The target is a glycoside hydrolase family 104 protein from Myxococcota.

Target sequence: MNRFFLFAIATIAAATGCAGASDAPPDEPIDETSSAATGPTCSATRASGAVNRYQKALHDSIAYAEGTEGRGKDGYNIGFAYKTFSSCGRHPNVNTCSGRLCSTAAGRYQFLKRTWDSTARGIGASTFEPENQEKGAAYLISRVRRVSVPTNRAMTASEFSNAMSKLSYEWASLPPGRYGQPVRTHSQMRTDYCRNVGGC

Starting nanobody (VHH), numbered sequentially along the chain: EVQLVESGGGLVQPGGSLRLSCVGSGRLTGANSMGWYRQAPGQEPEFLARISKSGGTNYADSVKGRFTISRDLAKSTVYLQMDYLKPEDTAVYYCNAAWFGGDISAWGQGTQVTVSS

Here is the predicted structure of the unmutated complex.
């Protein structure tokens, strides 16, 4: 249960000066209707095809932890502080503030802009559509964080605990927590994963 | 969570000096850079100074030569020494920390500086 993902002080219009796309941080979420002028509209549909159910279970647990699962278009159109965007032609690169904390995080797995740029290069993605967000999450899990996901069985408790430890460097909401953000407990994560994978 | 708390603001006469401090909770060594901004009523926020993790500094032209940014890594603190203060330096001063090239940033609540005779 994450009660403080959103802080109420958005009146500090932070111009970081270092951001590539200098979207001045708005006090309100960006009205994403302007994004309909470019690229494909976001959808809730995960890419069809050979989505391994054991990989899917882990991805869904990450979305659960990030608070994006079931929001908007199943998280694929969710920015920081649960603000929405409508175009998935690219990562929106909007610096949204919640209280005194600001972030460019976007999508079902809350990709930071710099993370998405390197990830998109690594997977050959030209859009931020759900299929590419899924490929991007898998890339971060296997290639960047060196977590192997079994393709024919659920992760054991020790495998899952090790995965949480490694993936917590990538996702702030995963236990044990590396960044001083609210985190799910190991028990919450294991319970959610075992539900998603059909039993442990 | 990173929490930034500014202090050291107050009332000062023209030509005077103030030293602002910004104390961060436990993770300041993880930030790529820290800096100071100010905002006067009815004005856009203004960048003043920034110091990188390696100690490199950058200043806005409006304060160069009068303001000095520094940091004490052991105390998780960044400082802004402000000399030769002018009435136009009157503003709320904000500390900022940035990670990942600014993809994550955090702000303090601000401290008031008033330069008035």
């Amino acid at each position: 249960m994450n009660r403080f993902f959103l802080f109420a002080i958005a009146t500090i219009a932070a111009a970081t000066g270092c951001a590539g796309a200098s979207d001045a941080p708005p006090d309100e979420p960006i009205d994403e209707t302007s994004s309909a002028a470019t690229g494909p509209t976001c959808s809730a549909t995960r890419a069809s095809g050979a989505v391994n159910r054991y990989q899917k279970a882990l991805h869904d647990s990450i979305a659960y932890a990030e608070g994006t699962e079931g929001r908007g278009k199943d998280g694929y159109n969710i920015g920081f502080a649960y603000k929405t965007f409508s175009s998935c032609g690219r990562h929106p690169n909007v610096n949204t503030c919640s209280g005194r904390l600001c972030s460019t995080a976007a999508g079902r797995y809350q990709f930071l802009k710099r993370t998405w740029d390197s990830t998109a290069r690594g997977i050959g993605a030209s859009t931020f559509e759900p299929e590419n967000q899924e490929k991007g999450a898998a890339y971060l899990i296997s290639r960047v964080r060196r977590v192997s996901v079994p393709t024919n069985r659920a992760m054991t408790a020790s495998e899952f605990s090790n995965a949480m430890s490694k993936l917590s460097y990538e996702w702030a909401s995963l236990p044990p927590g590396r960044y001083g953000q609210p985190v799910r407990t190991h028990s919450q994560m294991r319970t959610d994963y075992c539900r998603n994978v059909g039993g442990c | 969570e990173v929490q930034l708390v500014e202090s050291g603001g107050g009332l000062v006469q023209p030509g005077g000096s103030l030293r602002l401090s910004c104390v961060g909770s436990g993770r300041l060594t993880g930030a790529n850079s820290m800096g100071w901004y100010r905002q006067a009523p009815g004005q856009e926020p203004e960048f003043l100074a920034r110091i990188s993790k390696s100690g490199g500094t950058n200043y806005a032209d409006s304060v160069k030569g009068r303001f000095t940014i520094s940091r004490d890594l052991a105390k998780s603190t960044v400082y802004l020494q402000m000399d030769y203060l002018k009435p136009e330096d009157t503003a709320v001063y904000y500390c900022n920390a940035a990670w990942f090239g600014g993809d994550i940033s955090a702000w303090g609540q601000g401290t008031q500086v008033t330069v008035s005779s």

All structures and binding effects here are computed predictions that would need confirming by experiment.

Trial 1. Our model suggests that Arg27→Met/Phe100→Val/Asp103→Tyr/Ser105→Leu severely hinders recognition of the target. The variant cannot be placed reliably, so its contacts are unknown. In the starting binder, CDR3 Asp103 hydrogen-bonds to target Thr104 and the backbone of target Arg114, while binder Ser105 pairs backbones with target Cys102. Tyrosine may fit poorly where a small carboxylate sat, although any of the four substitutions could contribute. The starting design remains the incumbent.

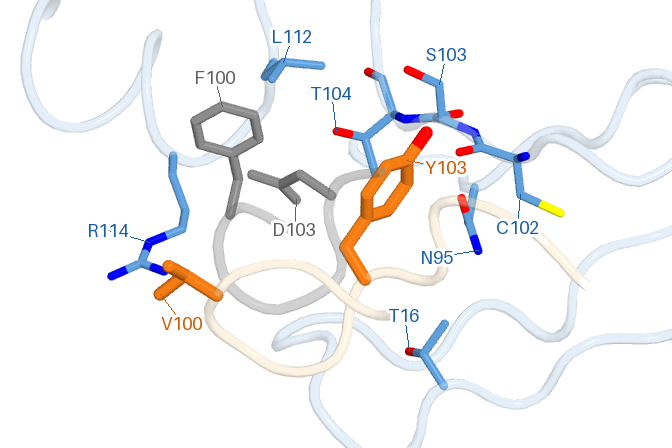
Asp103→Tyr/Phe100→Val laid onto the earlier pose, with old side chains gray, new ones orange, and target residues, including Thr104, Leu112 and Arg114, blue. Only one of the repeated predictions is pictured each time, with dashes for its possible hydrogen bonds; only those that persist from model to model count as bonds in the text.

Trial 2. Per the model, Asp103→Glu/Ala106→Leu probably leaves affinity about the same. The longer glutamate keeps the hydrogen bonds to target Thr104 and Arg114 and adds one to the Lys113 backbone, but loses contact with Leu112. Binder Leu106 rests against target Arg100 and Leu101, which alanine only grazed. The pose shifts, and binder Glu1 loses its backbone bond to target Gly180. Gains and losses may cancel, and the incumbent stays.

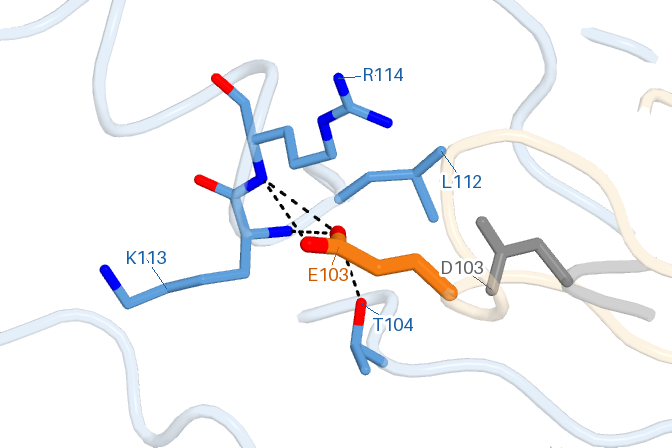
Asp103→Glu beside target Thr104, Leu112, Lys113 and Arg114.

Trial 3. In the Arg27→Pro/Thr29→Phe/Met34→Thr/Ala98→Leu variant, the predicted interaction with the target is strengthened. In CDR1, Arg27 only brushed target Arg178, whereas proline, in a shifted pose, nestles against Arg178, Tyr179 and Gly180. A compact, uncharged ring plausibly suits this loop better than a second positive charge. The other three positions make no lasting target contact but could influence loop shape. All four substitutions enter the incumbent.

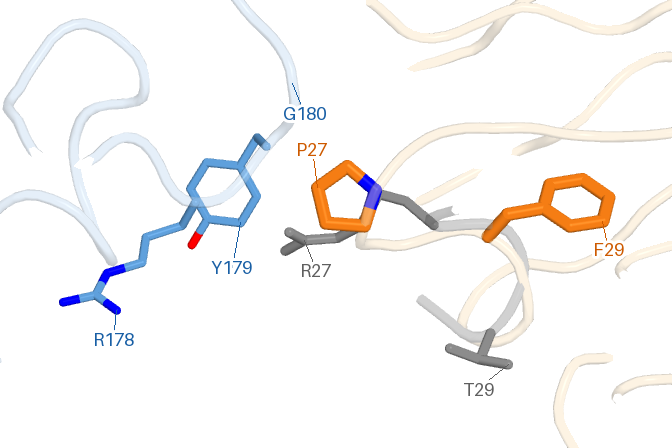
Arg27→Pro/Thr29→Phe with target Arg178, Tyr179 and Gly180, the old binder laid onto the new pose.

Trial 4. Phe100→Glu/Asp103→Trp/Ser105→Trp/Ala106→Glu appears highly detrimental to predicted binding. No dependable pose emerges. The incumbent's Phe100 and Asp103 both lie against target Leu112 and hydrogen-bond to Arg114. Putting a charge beside that leucine and two bulky indoles in the backbone-paired stretch of CDR3 may disrupt the fit. Nothing is carried forward.

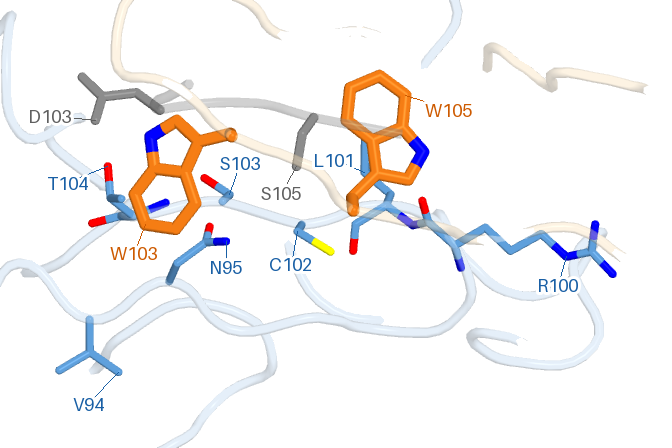
Asp103→Trp/Ser105→Trp laid onto the earlier pose, near target Arg100 through Thr104.

Trial 5. Our model suggests that Asp103→Ser/Ala106→Tyr hinders recognition of the target. As the pose shifts, serine keeps the bonds to the backbones of target Thr104 and Arg114, but loses the additional Thr104 bond and all packing except with Leu112. Binder Tyr106 gains contact with target Arg100 and Leu101, which seems insufficient compensation. The incumbent stands.

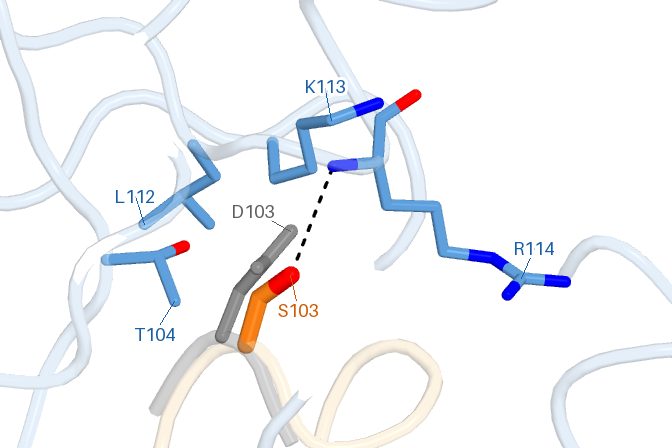
Asp103→Ser with target Thr104 and Leu112 through Arg114, the old binder laid onto the new pose.

Trial 6. Per the model, Phe100→Asn/Ile104→Ala probably lowers affinity sharply. Both original CDR3 side chains press against target Leu112, and the variant has no trustworthy pose. A polar amide and a methyl group offer much less hydrophobic surface, so loss of cover for that leucine is a likely cause. The incumbent keeps both residues.

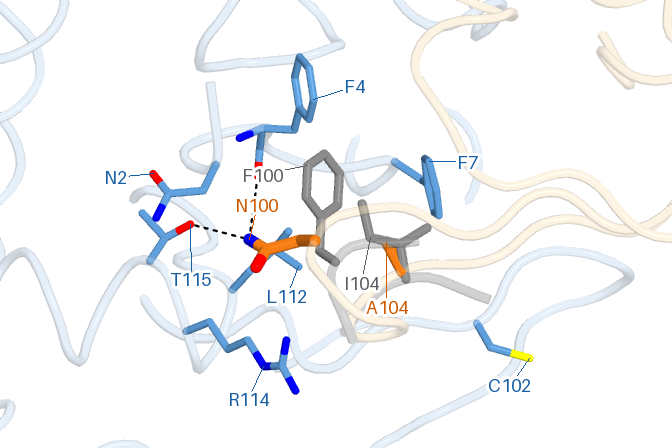
Phe100→Asn/Ile104→Ala with target residues including Cys102, Leu112 and Arg114.

Trial 7. In the Pro27→Ser/Asp103→His variant, the modelled interaction is greatly weakened. Its placement is too uncertain to assign contacts. Two contact sites change together: serine lacks the ring that met target Arg178 through Gly180, and histidine lacks the negative charge that presumably suits the backbone near target Arg114. Neither substitution is kept.

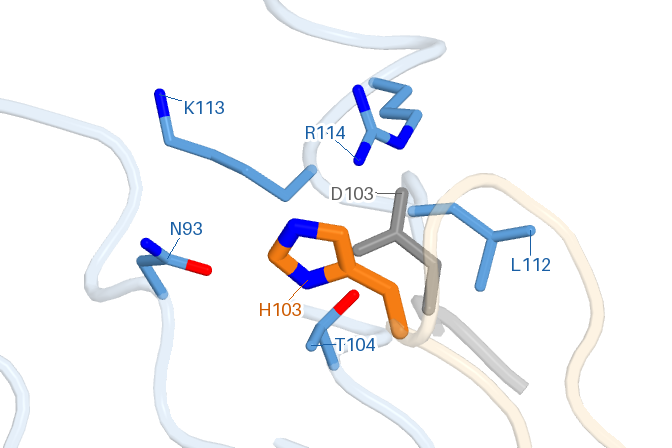
Asp103→His laid onto the earlier pose, near target Thr104, Leu112 and Arg114.

Trial 8. Ser33→Pro/Ser52→Lys appears beneficial to predicted binding. Neither position, in CDR1 and CDR2 respectively, holds a steady target contact before or after, so the contacts do not explain the gain. The pose does shift, and proline's restricted backbone could act indirectly. This variant becomes the incumbent, with its Phe100 now lying against target Phe5.

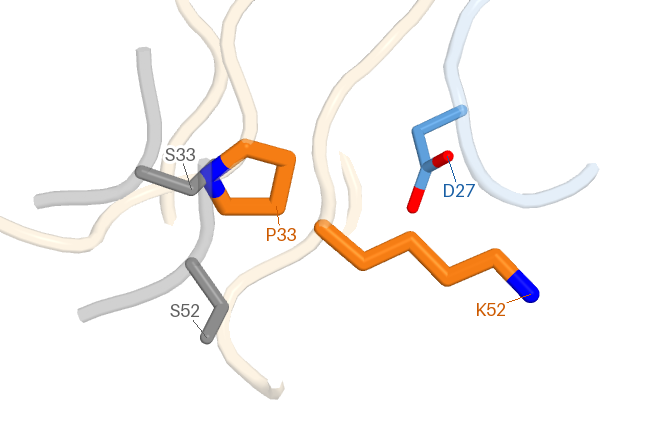
Ser33→Pro/Ser52→Lys with target Asp27.

Trial 9. Our model suggests that Leu28→Phe/Leu98→Gly hinders recognition of the target. Binder Leu28 sat against target Tyr179, and the larger, stiffer phenylalanine loses that contact in the shifted pose. Gly98 only skims target Pro26 and may loosen the base of CDR3. Binder Trp107 gains packing with target Arg100, apparently too little to compensate. The incumbent is unchanged.

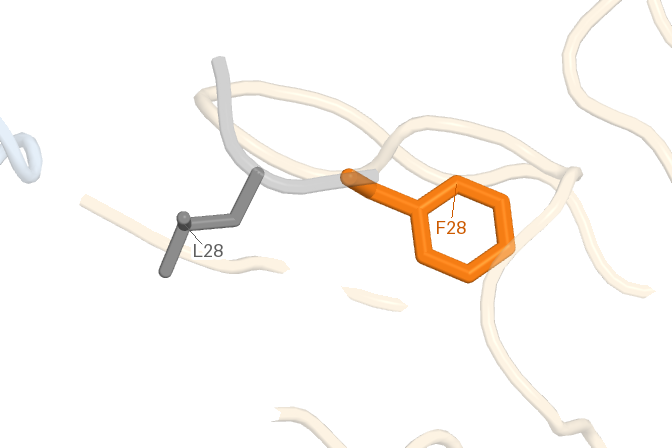
Leu28→Phe, the old binder laid onto the new pose, with no target residue close enough to draw.

Trial 10. Per the model, Ser105→Leu/Ala106→Gly probably causes a large drop in affinity. No reliable complex is predicted. Binder Ser105 bonded to target Cys102 through its backbone, and binder Ala106 lightly touched target Arg100 and Leu101. Leucine could in principle keep that bond, so crowding or glycine's added flexibility may be what upsets the pairing. The incumbent stays.

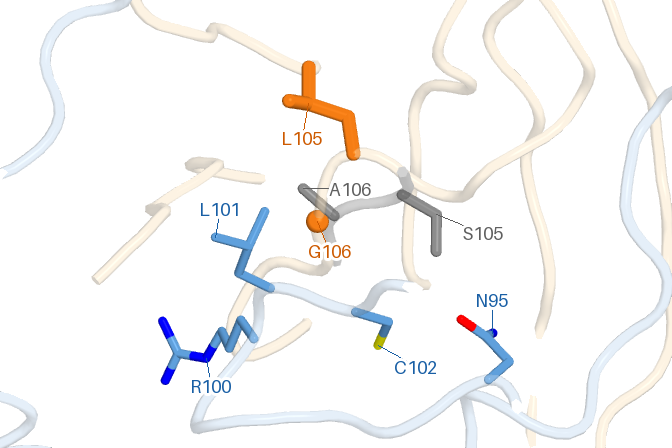
Ser105→Leu/Ala106→Gly laid onto the earlier pose, near target Asn95 and Arg100 through Cys102.

Trial 11. In the Arg50→Met/Phe100→Tyr variant, the computed interaction is weakened. The pose moves, and Met50 in CDR2 finds a new contact with target Pro25. Binder Tyr100 gives up phenylalanine's packing with target Phe5 for glancing contacts with Arg114 and Tyr179. The added hydroxyl may suit a hydrophobic partner less well, though its effect is not isolated. Both substitutions are dropped.

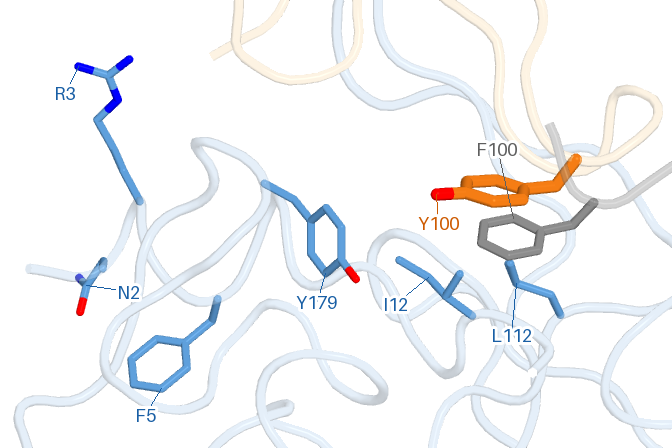
Phe100→Tyr with target residues including Phe5, Leu112 and Tyr179.

Trial 12. Phe100→Met/Asp103→Glu appears strongly detrimental to modelled binding. In a shifted pose, binder Met100 trades target Phe5 for Leu112 and bonds through its backbone to Arg114. Binder Glu103 again gains the target Lys113 backbone and loses Leu112. These modest exchanges do not explain so large a drop. Since glutamate was tolerated in trial 2, methionine or the changed surroundings may matter. The incumbent holds.

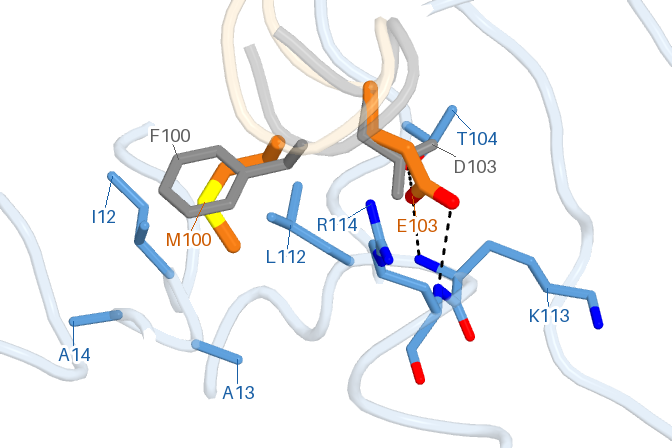
Phe100→Met/Asp103→Glu with target residues including Thr104, Leu112, Lys113 and Arg114.

Trial 13. Our model suggests that Phe100→Gly/Gly102→Asp greatly hinders recognition of the target. Without its ring, binder position 100 leaves target Phe5 and merely grazes Ala13 and Leu112. Binder position 102 swaps a faint contact with target Asn95 for one with Ala21. Binder Asp103 gains a bond to the target Lys113 backbone as the pose shifts, but lost packing and altered loop flexibility probably outweigh it. The incumbent remains.

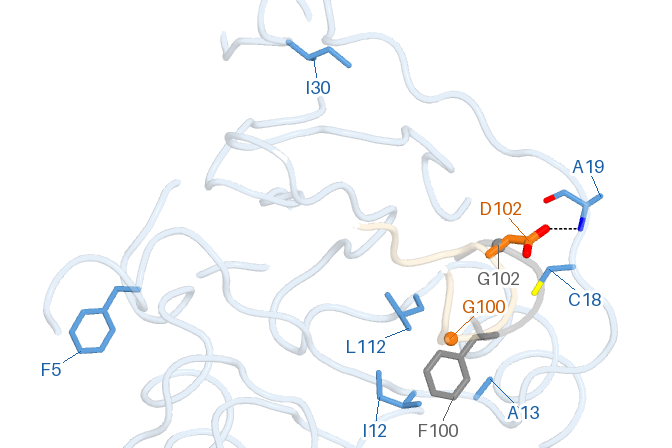
Phe100→Gly/Gly102→Asp with target residues including Phe5, Ala13 and Leu112.

Trial 14. Per the model, Pro33→Ile/Arg50→Tyr/Leu98→Ile/Gly101→Leu probably lowers affinity steeply. In the altered pose, binder Leu101 packs against target Arg114, which glycine scarcely reached, binder Tyr50 brushes target Ala24, and binder Trp107 gains a backbone bond to target Arg100. Neither isoleucine steadily engages the target. The contacts leave the loss unexplained, though replacing a proline and a glycine could reshape the loops. None is kept.

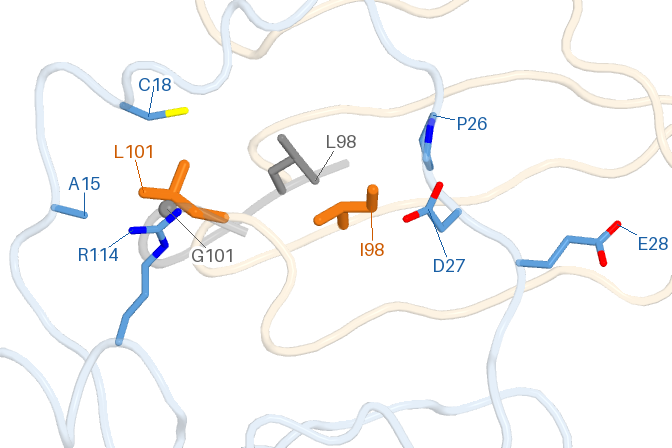
Leu98→Ile/Gly101→Leu with target residues including Pro26, Glu28 and Arg114.

Trial 15. In the Leu28→Met/Leu98→Arg variant, the predicted interaction is strengthened. Flexible methionine preserves CDR1's packing against target Tyr179. Binder Arg98 just reaches target Glu28, whereas leucine had no steady partner. Charge attraction could help, but the contact is marginal and neither substitution is tested alone. The pose shifts, and both enter the incumbent, whose Gly101 backbone now hydrogen-bonds to target Arg114.

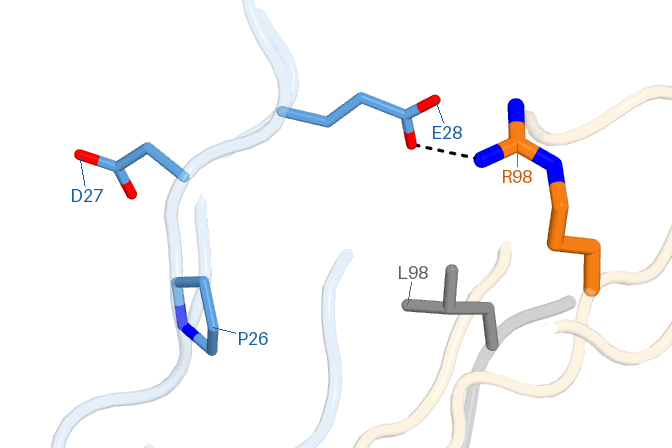
Leu98→Arg beside target Pro26, Asp27 and Glu28.

Trial 16. Pro27→Arg/Gly101→Asn/Asp103→Glu/Ser105→Gln appears severely detrimental to predicted binding. The variant finds no convincing pose. The incumbent's Pro27 lies against target Tyr179 and Gly180, while the three CDR3 residues bond to target Cys102, Ser103, Thr104 and Arg114. Enlarging all four side chains may strain this close fit, though their separate effects are unknown. The incumbent stands.

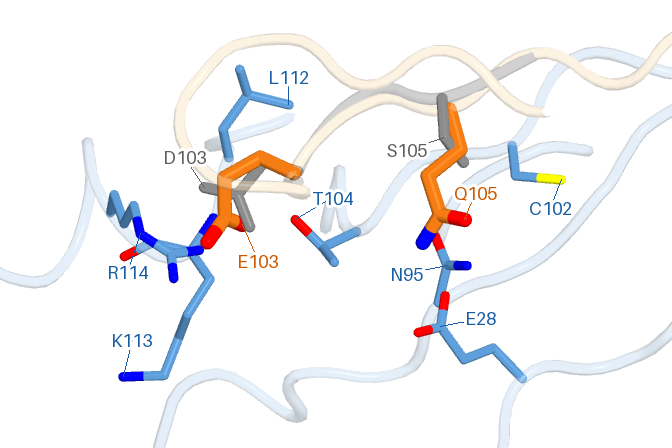
Asp103→Glu/Ser105→Gln laid onto the earlier pose, near target Cys102, Thr104 and Arg114.

Trial 17. Our model suggests that Met28→Leu/Gly101→Tyr hinders recognition of the target. Leucine still meets target Tyr179 in the shifted pose. Tyrosine leans on target Arg114 but loses the backbone hydrogen bond that glycine made to it. Glycine may permit a loop shape that larger residues resist, although the reversion at binder position 28 could also contribute. Neither is carried forward.

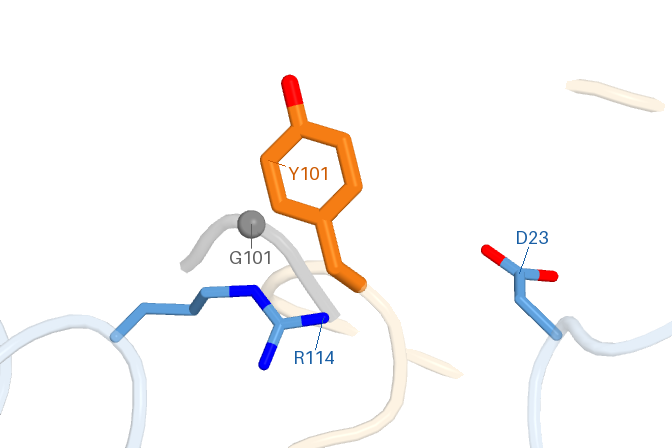
Gly101→Tyr with target Asp23 and Arg114.

The best design is the incumbent from trial 15, predicted to bind far better than the start. It carries Arg27→Pro/Leu28→Met/Thr29→Phe/Ser33→Pro/Met34→Thr/Ser52→Lys/Ala98→Arg, and its interface is modelled with confidence.

Final sequence: EVQLVESGGGLVQPGGSLRLSCVGSGPMFGANPTGWYRQAPGQEPEFLARIKKSGGTNYADSVKGRFTISRDLAKSTVYLQMDYLKPEDTAVYYCNARWFGGDISAWGQGTQVTVSS

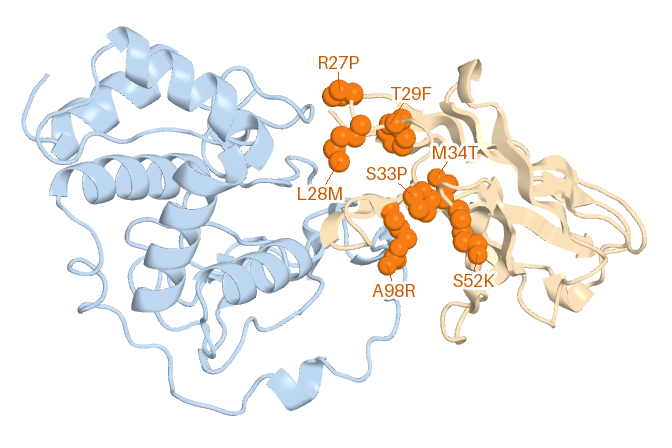
The whole final complex, with the target pale blue, the binder pale orange, and side chains that differ from the start as orange spheres.

Against this target, the predictions favor a binder whose Asp103, Ser105 and framework Trp107 pair backbones with target Thr104, Cys102 and Arg100, respectively. At binder position 103 they favor a short carboxylate, nestled between target Thr104 and Leu112 through Arg114. Around it, they favor hydrophobic Phe100 and Ile104 to cover target Leu112, and glycine at 101, whose backbone bonds to target Arg114. In CDR1, proline at 27 and an unbranched or aliphatic side chain at 28, such as methionine or leucine, suit target Tyr179. Binder Phe29, Pro33, Thr34, Lys52 and Arg98 accompany predicted gains with little or no direct contact, so their individual worth is uncertain.

The predictions disfavor aromatic residues or serine at binder position 103, where even glutamate at best breaks even. They also disfavor larger side chains at 101 and 105, and every tested replacement of Phe100. Because the substitutions all come in groups, these preferences are inferences, but together they favor leaving binder residues 100 to 105 intact and refining the positions around them.